Engineer: The starting design is an antibody Fv against the bacterial 5-methylcytosine-specific restriction endonuclease McrA.

Target: MAFTDTIKKEAFSRAKDKCEKCGKQLVWTNHNEGERGAWQAHHKTSVSAGGKDYLSNCMILCLDCHKKTRTYGSH

Starting design: VH: EVQLLESGPELVRLGASVKVSCKASGYNFTDGDAYWVKQSHGKSLEWIGYINPYFGTTSYNQKFKGKATLTVDKSSSTAFMHLNSLTSEDSAVYYCARDFVGPTTLELNFYWGQGTSVTVSS VL: DIVMTQAAPSVPVTPGESVSISCRSSKSLVIPGLPIRLYWFLQRPGQSPQLLIYRASNRASGVPDRFSGSGSGTAFTLRISKVEAEDVGVYYCMQDMTIPLTFGGGTKLDVK

How does it sit?

Analyst: Numbering sequentially along each chain, heavy CDR-H2 rests aromatic rings against target Met59, while CDR-H3 reaches target Tyr54 and Leu55. Light CDR-L1 lies along the target helix bearing Lys9 and Ser13, and both chains meet target Lys16. All structures and outcomes here are model predictions, so experiments might disagree.

Engineer: The first candidate pairs heavy Asp33Ser with light Arg37Leu. The aspartate grazes target Arg14 and Lys16; the arginine hydrogen-bonds to target Ser13 and salt-bridges Asp17. Do the swaps compromise binding?

Analyst: Yes, predicted binding suffers, so the start remains our reference, the best design so far. No reliable pose emerges, but leucine cannot reproduce arginine's polar bonds, which may contribute.

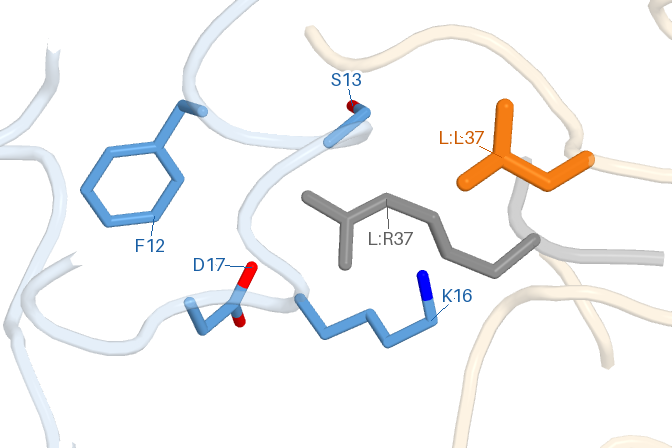
Light Arg37Leu near target Ser13 and Asp17, with the old side chain gray, the new orange and target residues blue. In every panel, a dashed line is a polar contact in that particular model; only those that persist from model to model count as bonds in the text.

Engineer: Assume heavy Tyr35His with light Pro35Ile and Arg37Tyr. The original tyrosine hydrogen-bonds to target Lys16, and both light residues touch target Ser13. Is binding predicted to drop?

Analyst: Yes, sharply. The pose is uncertain; disturbing several neighbouring contacts together may be too much.

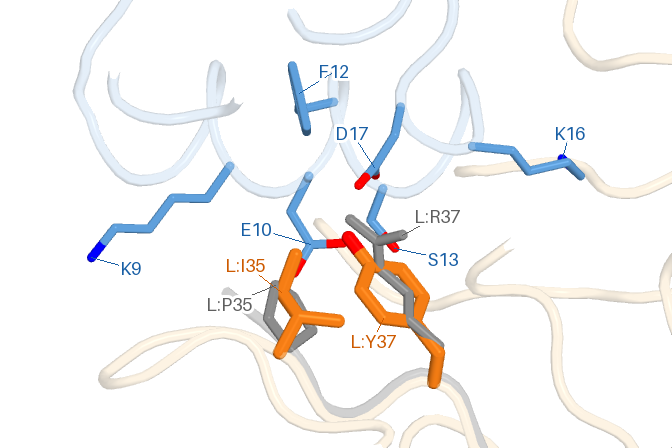
Light Arg37Tyr and Pro35Ile, overlaid on the earlier pose, near target Ser13 and Asp17.

Engineer: What verdict would you give light Gly33Arg, Arg55Ser and Ile99Phe? Gly33's backbone bonds to target Lys9, Arg55 salt-bridges target Glu10, and Ile99 brushes target Lys18.

Analyst: Very unfavourable; computed binding falls steeply, without a dependable pose. Removing a salt bridge and placing arginine near lysine are both plausible costs.

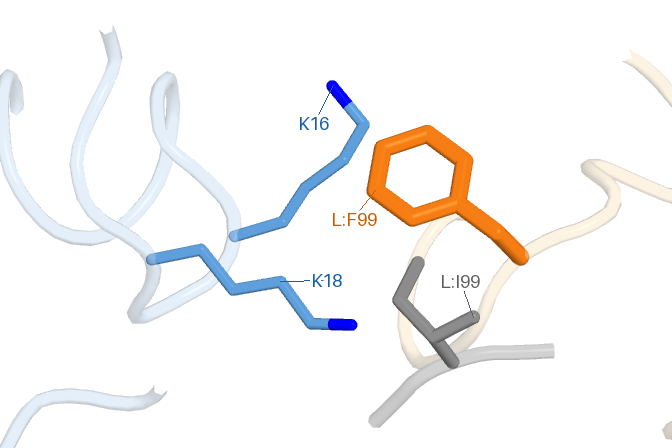
Light Ile99Phe beside target Lys16 and Lys18.

Engineer: In CDR-H3, heavy Pro103 rests on target Tyr54 and heavy Leu106 on target Ile7. What do Pro103Asp and Leu106Ile do to binding?

Analyst: They strengthen predicted binding, and both enter the reference. The aspartate keeps target Tyr54 and hydrogen-bonds to Ser56, while the isoleucine meets target Thr6 and Leu55. Heavy Asn52 also gains a hydrogen bond to target Glu20. The added polar bonds may help, though neither swap is isolated.

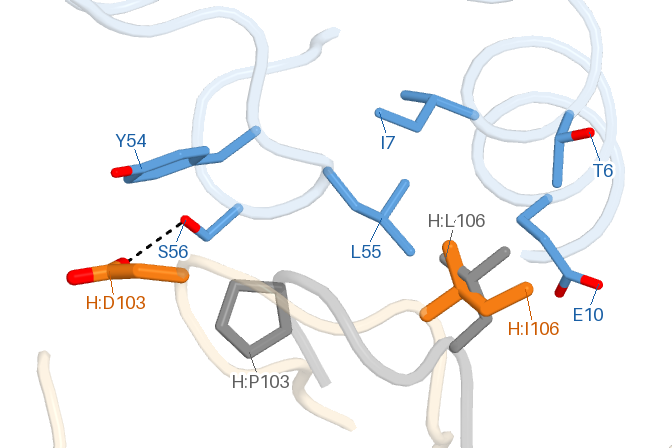
Heavy Leu106Ile and Pro103Asp with target Thr6, Ile7, Tyr54, Leu55 and Ser56.

Engineer: Do heavy Asn52Thr and Asp99Ser leave affinity intact? Asn52 has that new bond, and Asp99 skims target Arg14.

Analyst: No, modelled affinity drops. Threonine hardly reaches target Glu20 and serine makes no lasting contact, so the lost bond may matter.

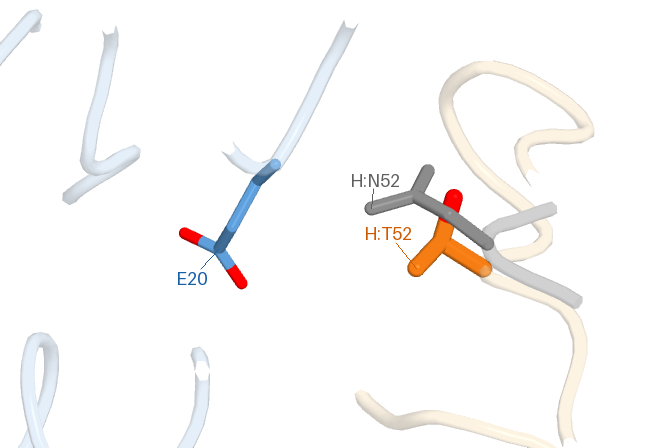
Heavy Asn52Thr beside target Glu20.

Engineer: Verdict on heavy Asn52Gly alone, replacing the same partner of target Glu20?

Analyst: Detrimental, by prediction. Glycine holds no contact, heavy Asp31 loses its salt bridge to target Lys44, and heavy Phe55 leaves target Glu20 and Leu61. The asparagine probably helps position CDR-H2.

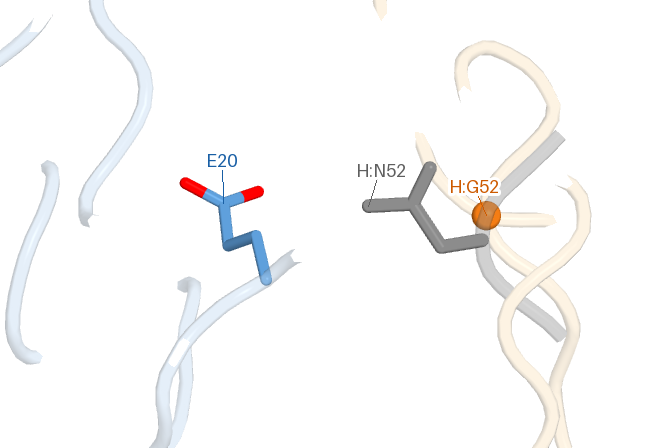
Heavy Asn52Gly beside target Glu20.

Engineer: Does light Gly33Trp, where the backbone bonds to target Lys9, compromise binding relative to the reference?

Analyst: Yes, it is predicted to. Tryptophan reaches target Trp28, but the backbone bond goes and light Pro35 leaves target Lys9. This turn may need glycine's small size or flexibility.

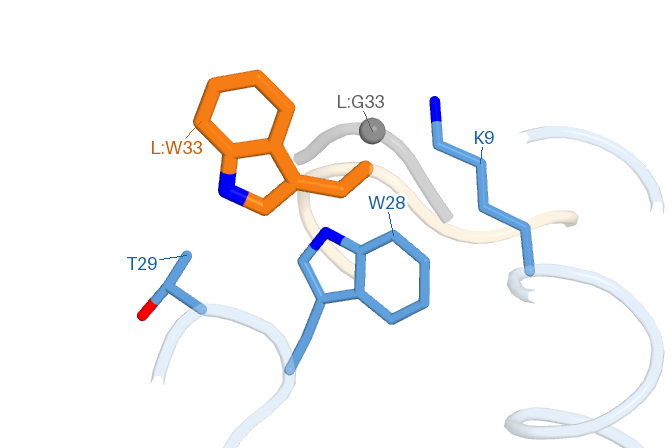
Light Gly33Trp with target Lys9, Trp28 and Thr29.

Engineer: Next door, light Leu34 nestles against target Lys9, Phe12 and Trp28. With Leu34Phe, is binding predicted to drop?

Analyst: No, it is predicted to rise, and the swap joins the reference. Phenylalanine keeps those partners and probably fills the aromatic patch better. The gain comes despite lost hydrogen bonds from heavy Tyr35, heavy Asn52 and light Gly33.

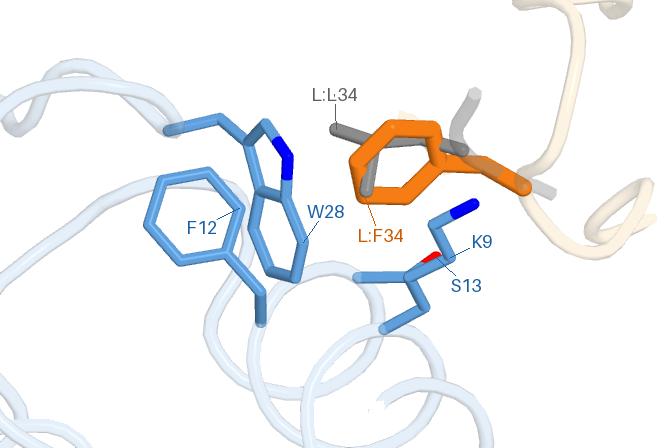
Light Leu34Phe with target Lys9, Phe12 and Trp28.

Engineer: How would you judge heavy Tyr54Ser, Asp99Gln and Val101Ile? The tyrosine lies against target Lys44 and Met59, the aspartate has no stable partner, and the valine touches target Leu55 and Ser56.

Analyst: Unfavourable; expected binding goes down. Serine scarcely reaches the ring's partners, glutamine finds none, and isoleucine keeps only target Leu55. Heavy Phe55 also loses target Leu61. Reduced aromatic packing is a likely cause.

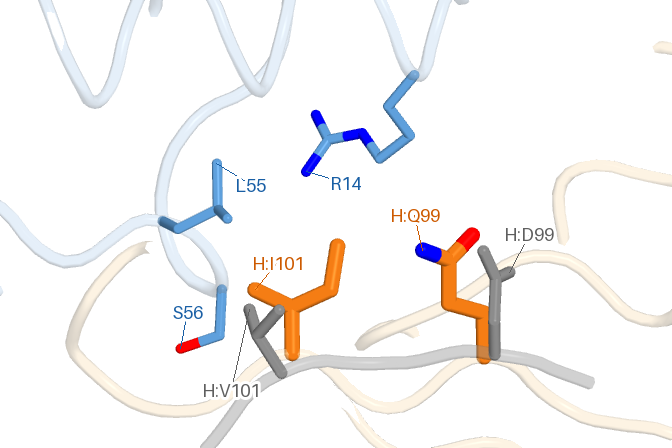
Heavy Val101Ile and Asp99Gln near target Arg14, Leu55 and Ser56.

Engineer: Light Ile31, in CDR-L1, has no regular target contact. What does Ile31Val do?

Analyst: Nothing notable; predicted binding holds steady, probably because valine is equally uninvolved. Ties leave the reference unchanged.

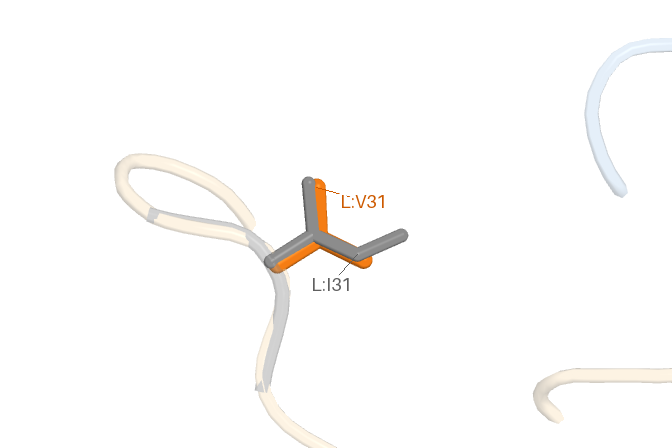
Light Ile31Val, with no target residue close enough to draw.

Engineer: Heavy Asn28, in CDR-H1, also lacks a stable partner. Does Asn28Thr leave affinity intact?

Analyst: Yes, computed affinity is intact. Threonine likewise stays off the target.

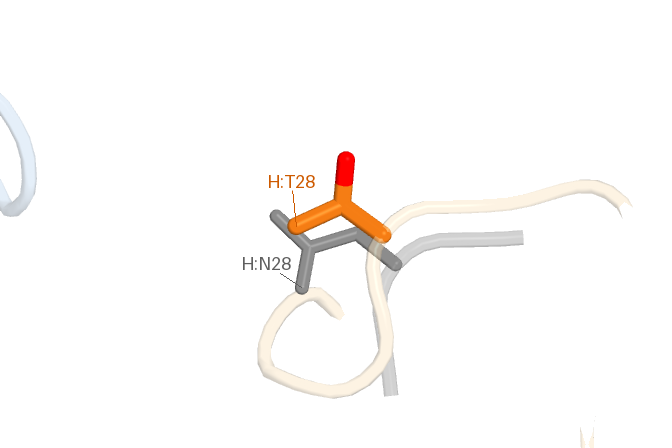
Heavy Asn28Thr, with no target residue within drawing range.

Engineer: Verdict on heavy Phe55Asp with Ile106Val? The ring covers target Glu20, Lys21, Met59 and Leu61; the isoleucine now touches target Glu10.

Analyst: Severely detrimental in the prediction, with no trustworthy pose. Putting a charge against hydrophobic residues and near a glutamate is the likelier culprit.

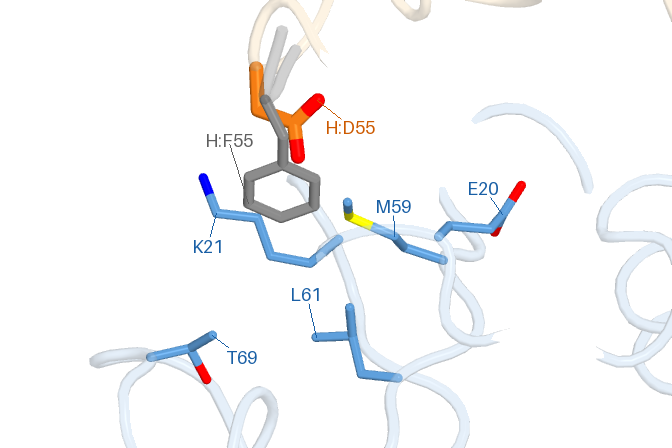
Heavy Phe55Asp with target Glu20, Lys21, Met59 and Leu61.

Engineer: Do heavy Ile106Phe and light Leu101Thr compromise binding? The old residues touch target Glu10 and Lys16, respectively.

Analyst: No, the candidate is predicted to match the reference, which stays. Phenylalanine finds target Ile7, threonine only grazes target Lys16, and heavy Asp103 bonds to the backbone of target Leu55 and Ser56. Gains and losses may cancel.

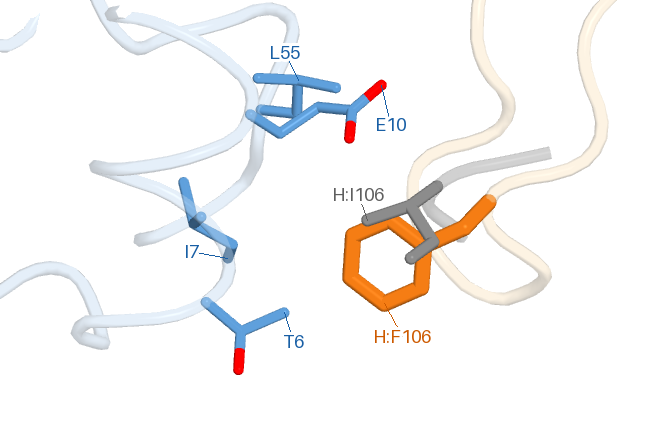
Heavy Ile106Phe with target Thr6, Ile7, Glu10 and Leu55.

Engineer: Assume light Phe34Leu, at the aromatic patch, and light Asp96Ser, whose aspartate salt-bridges target Lys16. Is binding predicted to drop?

Analyst: Yes, it is. Leucine keeps the ring's partners, while serine hardly touches target Lys16, which heavy Asp33 and Tyr35 now engage. Undoing the earlier gain could explain this, so the serine's cost is unclear.

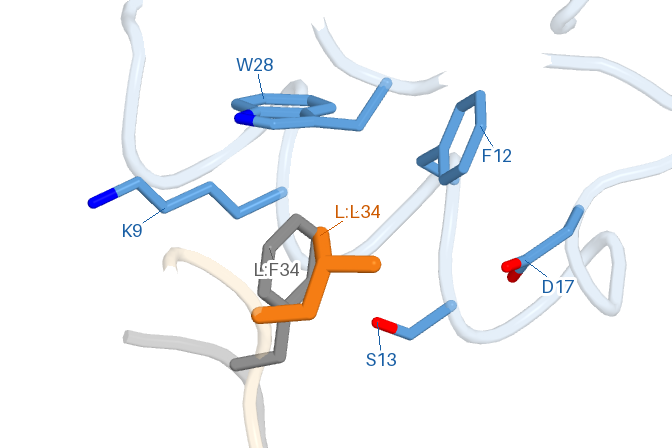
Light Phe34Leu with target Lys9, Phe12 and Trp28.

Engineer: What verdict would you give heavy Thr57Ile with light Arg37Ser? The threonine hydrogen-bonds to target Lys21's backbone; the arginine now lies against target Ser13 and Arg14, near the similarly charged Lys16.

Analyst: Strongly unfavourable; modelled binding plunges and the pose is unresolved. Isoleucine lacks the hydroxyl and serine lacks arginine's reach, so both chains may lose their hold.

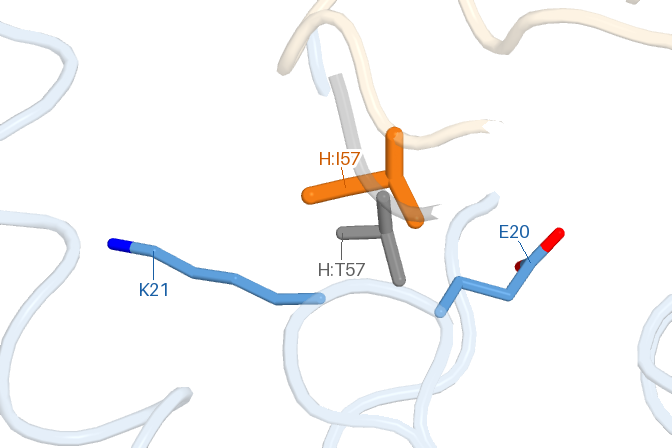
Heavy Thr57Ile beside target Glu20 and Lys21.

Engineer: What do heavy Phe100Asn, heavy Val101Ile and light Leu101Thr do? The phenylalanine has no settled contact, the valine touches target Leu55 and Ser56, and the leucine meets target Lys16.

Analyst: They strengthen predicted binding, and all enter the reference. Asparagine takes over target Leu55 and Ser56, isoleucine disengages, and threonine just brushes target Lys16. Heavy Asp31 gains target Ser56, heavy Thr105 gains target Tyr54, and light Gly33 regains its bond. CDR-H3 may settle better, though no single swap can take credit.

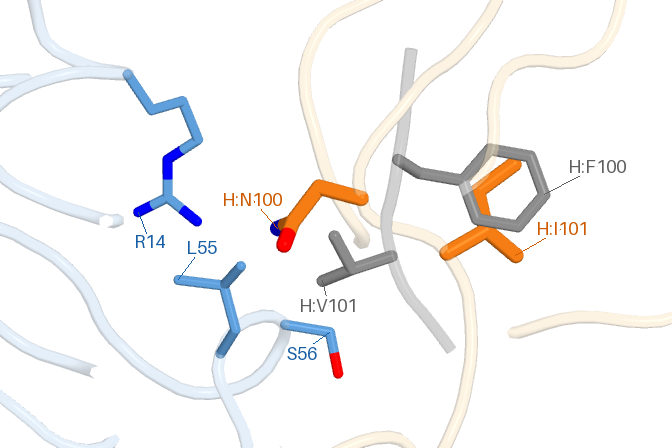
Heavy Val101Ile and Phe100Asn near target Arg14, Leu55 and Ser56.

Engineer: Do heavy Tyr54Ser and Ile106Phe leave affinity intact? The tyrosine contacts target Lys44 and Met59, the isoleucine now target Thr6 and Ile7.

Analyst: No, predicted affinity drops. Serine merely skims target Met59, the new phenylalanine keeps only target Thr6, and heavy Phe55 again loses target Leu61. Since Ile106Phe appears in an earlier tie, suspicion falls on losing the tyrosine.

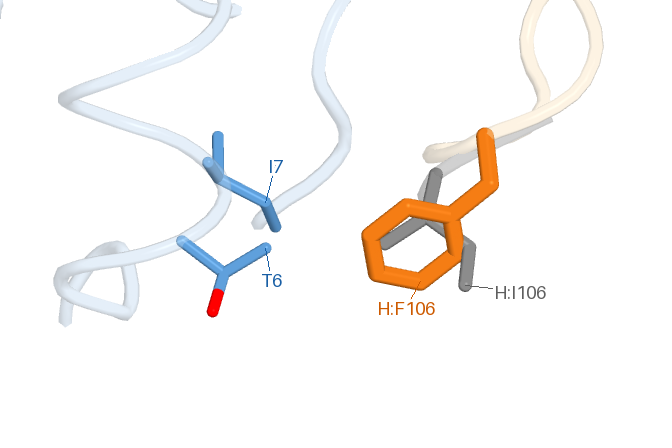
Heavy Ile106Phe beside target Thr6 and Ile7.

Engineer: Verdict on heavy Ile106Ser and Leu108Tyr? The isoleucine sits on target Thr6 and Ile7; the leucine lightly touches target Glu10 and Leu55.

Analyst: Neutral, as computed. Neither replacement holds a contact. Heavy Thr30 gains a hydrogen bond to target Lys44 and heavy Thr105 shifts to target Glu10, perhaps offsetting the losses.

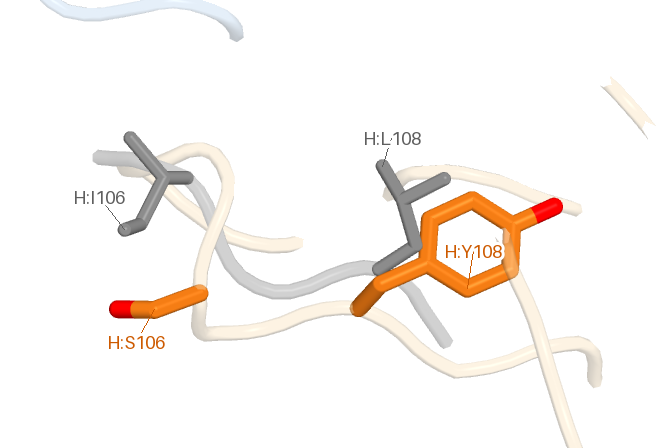
Heavy Ile106Ser and Leu108Tyr, with the old binder overlaid on the new pose and no target residue near enough to draw.

Engineer: Which design is best overall?

Analyst: The one carrying heavy Phe100Asn, Val101Ile, Pro103Asp and Leu106Ile with light Leu34Phe and Leu101Thr. It is predicted to bind far better than the start, with moderate confidence in its interface.

Final design: VH: EVQLLESGPELVRLGASVKVSCKASGYNFTDGDAYWVKQSHGKSLEWIGYINPYFGTTSYNQKFKGKATLTVDKSSSTAFMHLNSLTSEDSAVYYCARDNIGDTTIELNFYWGQGTSVTVSS VL: DIVMTQAAPSVPVTPGESVSISCRSSKSLVIPGFPIRLYWFLQRPGQSPQLLIYRASNRASGVPDRFSGSGSGTAFTLRISKVEAEDVGVYYCMQDMTIPTTFGGGTKLDVK

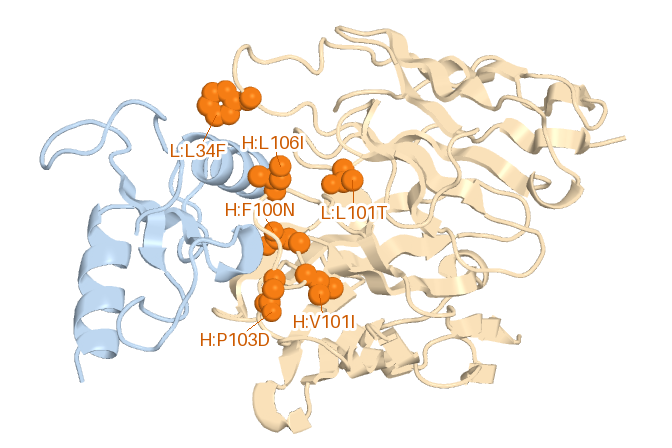
The final complex, with the target pale blue, the binder pale orange and changed side chains as orange spheres.

Engineer: What does this target want from a binder?

Analyst: The predictions favour aromatic rings on two patches: light Phe34 against target Lys9, Phe12 and Trp28, and heavy Tyr54 and Phe55 around target Met59. In heavy CDR-H3, they favour compact, polar Asn100 and Asp103 beside target Tyr54 to Ser56, although both arrive with other swaps. Heavy position 106 appears tolerant.

They also favour keeping heavy Asn52, the hydroxyl of heavy Thr57, light Arg37 along the helix, and light Arg55 and Asp96 opposite target Glu10 and Lys16. Single swaps support only heavy Asn52 and light Gly33 and Phe34; the rest is inferred from combinations. The predictions discourage bulk at light 33, replacing light Arg37, and trading the CDR-H2 rings for small polar or charged side chains.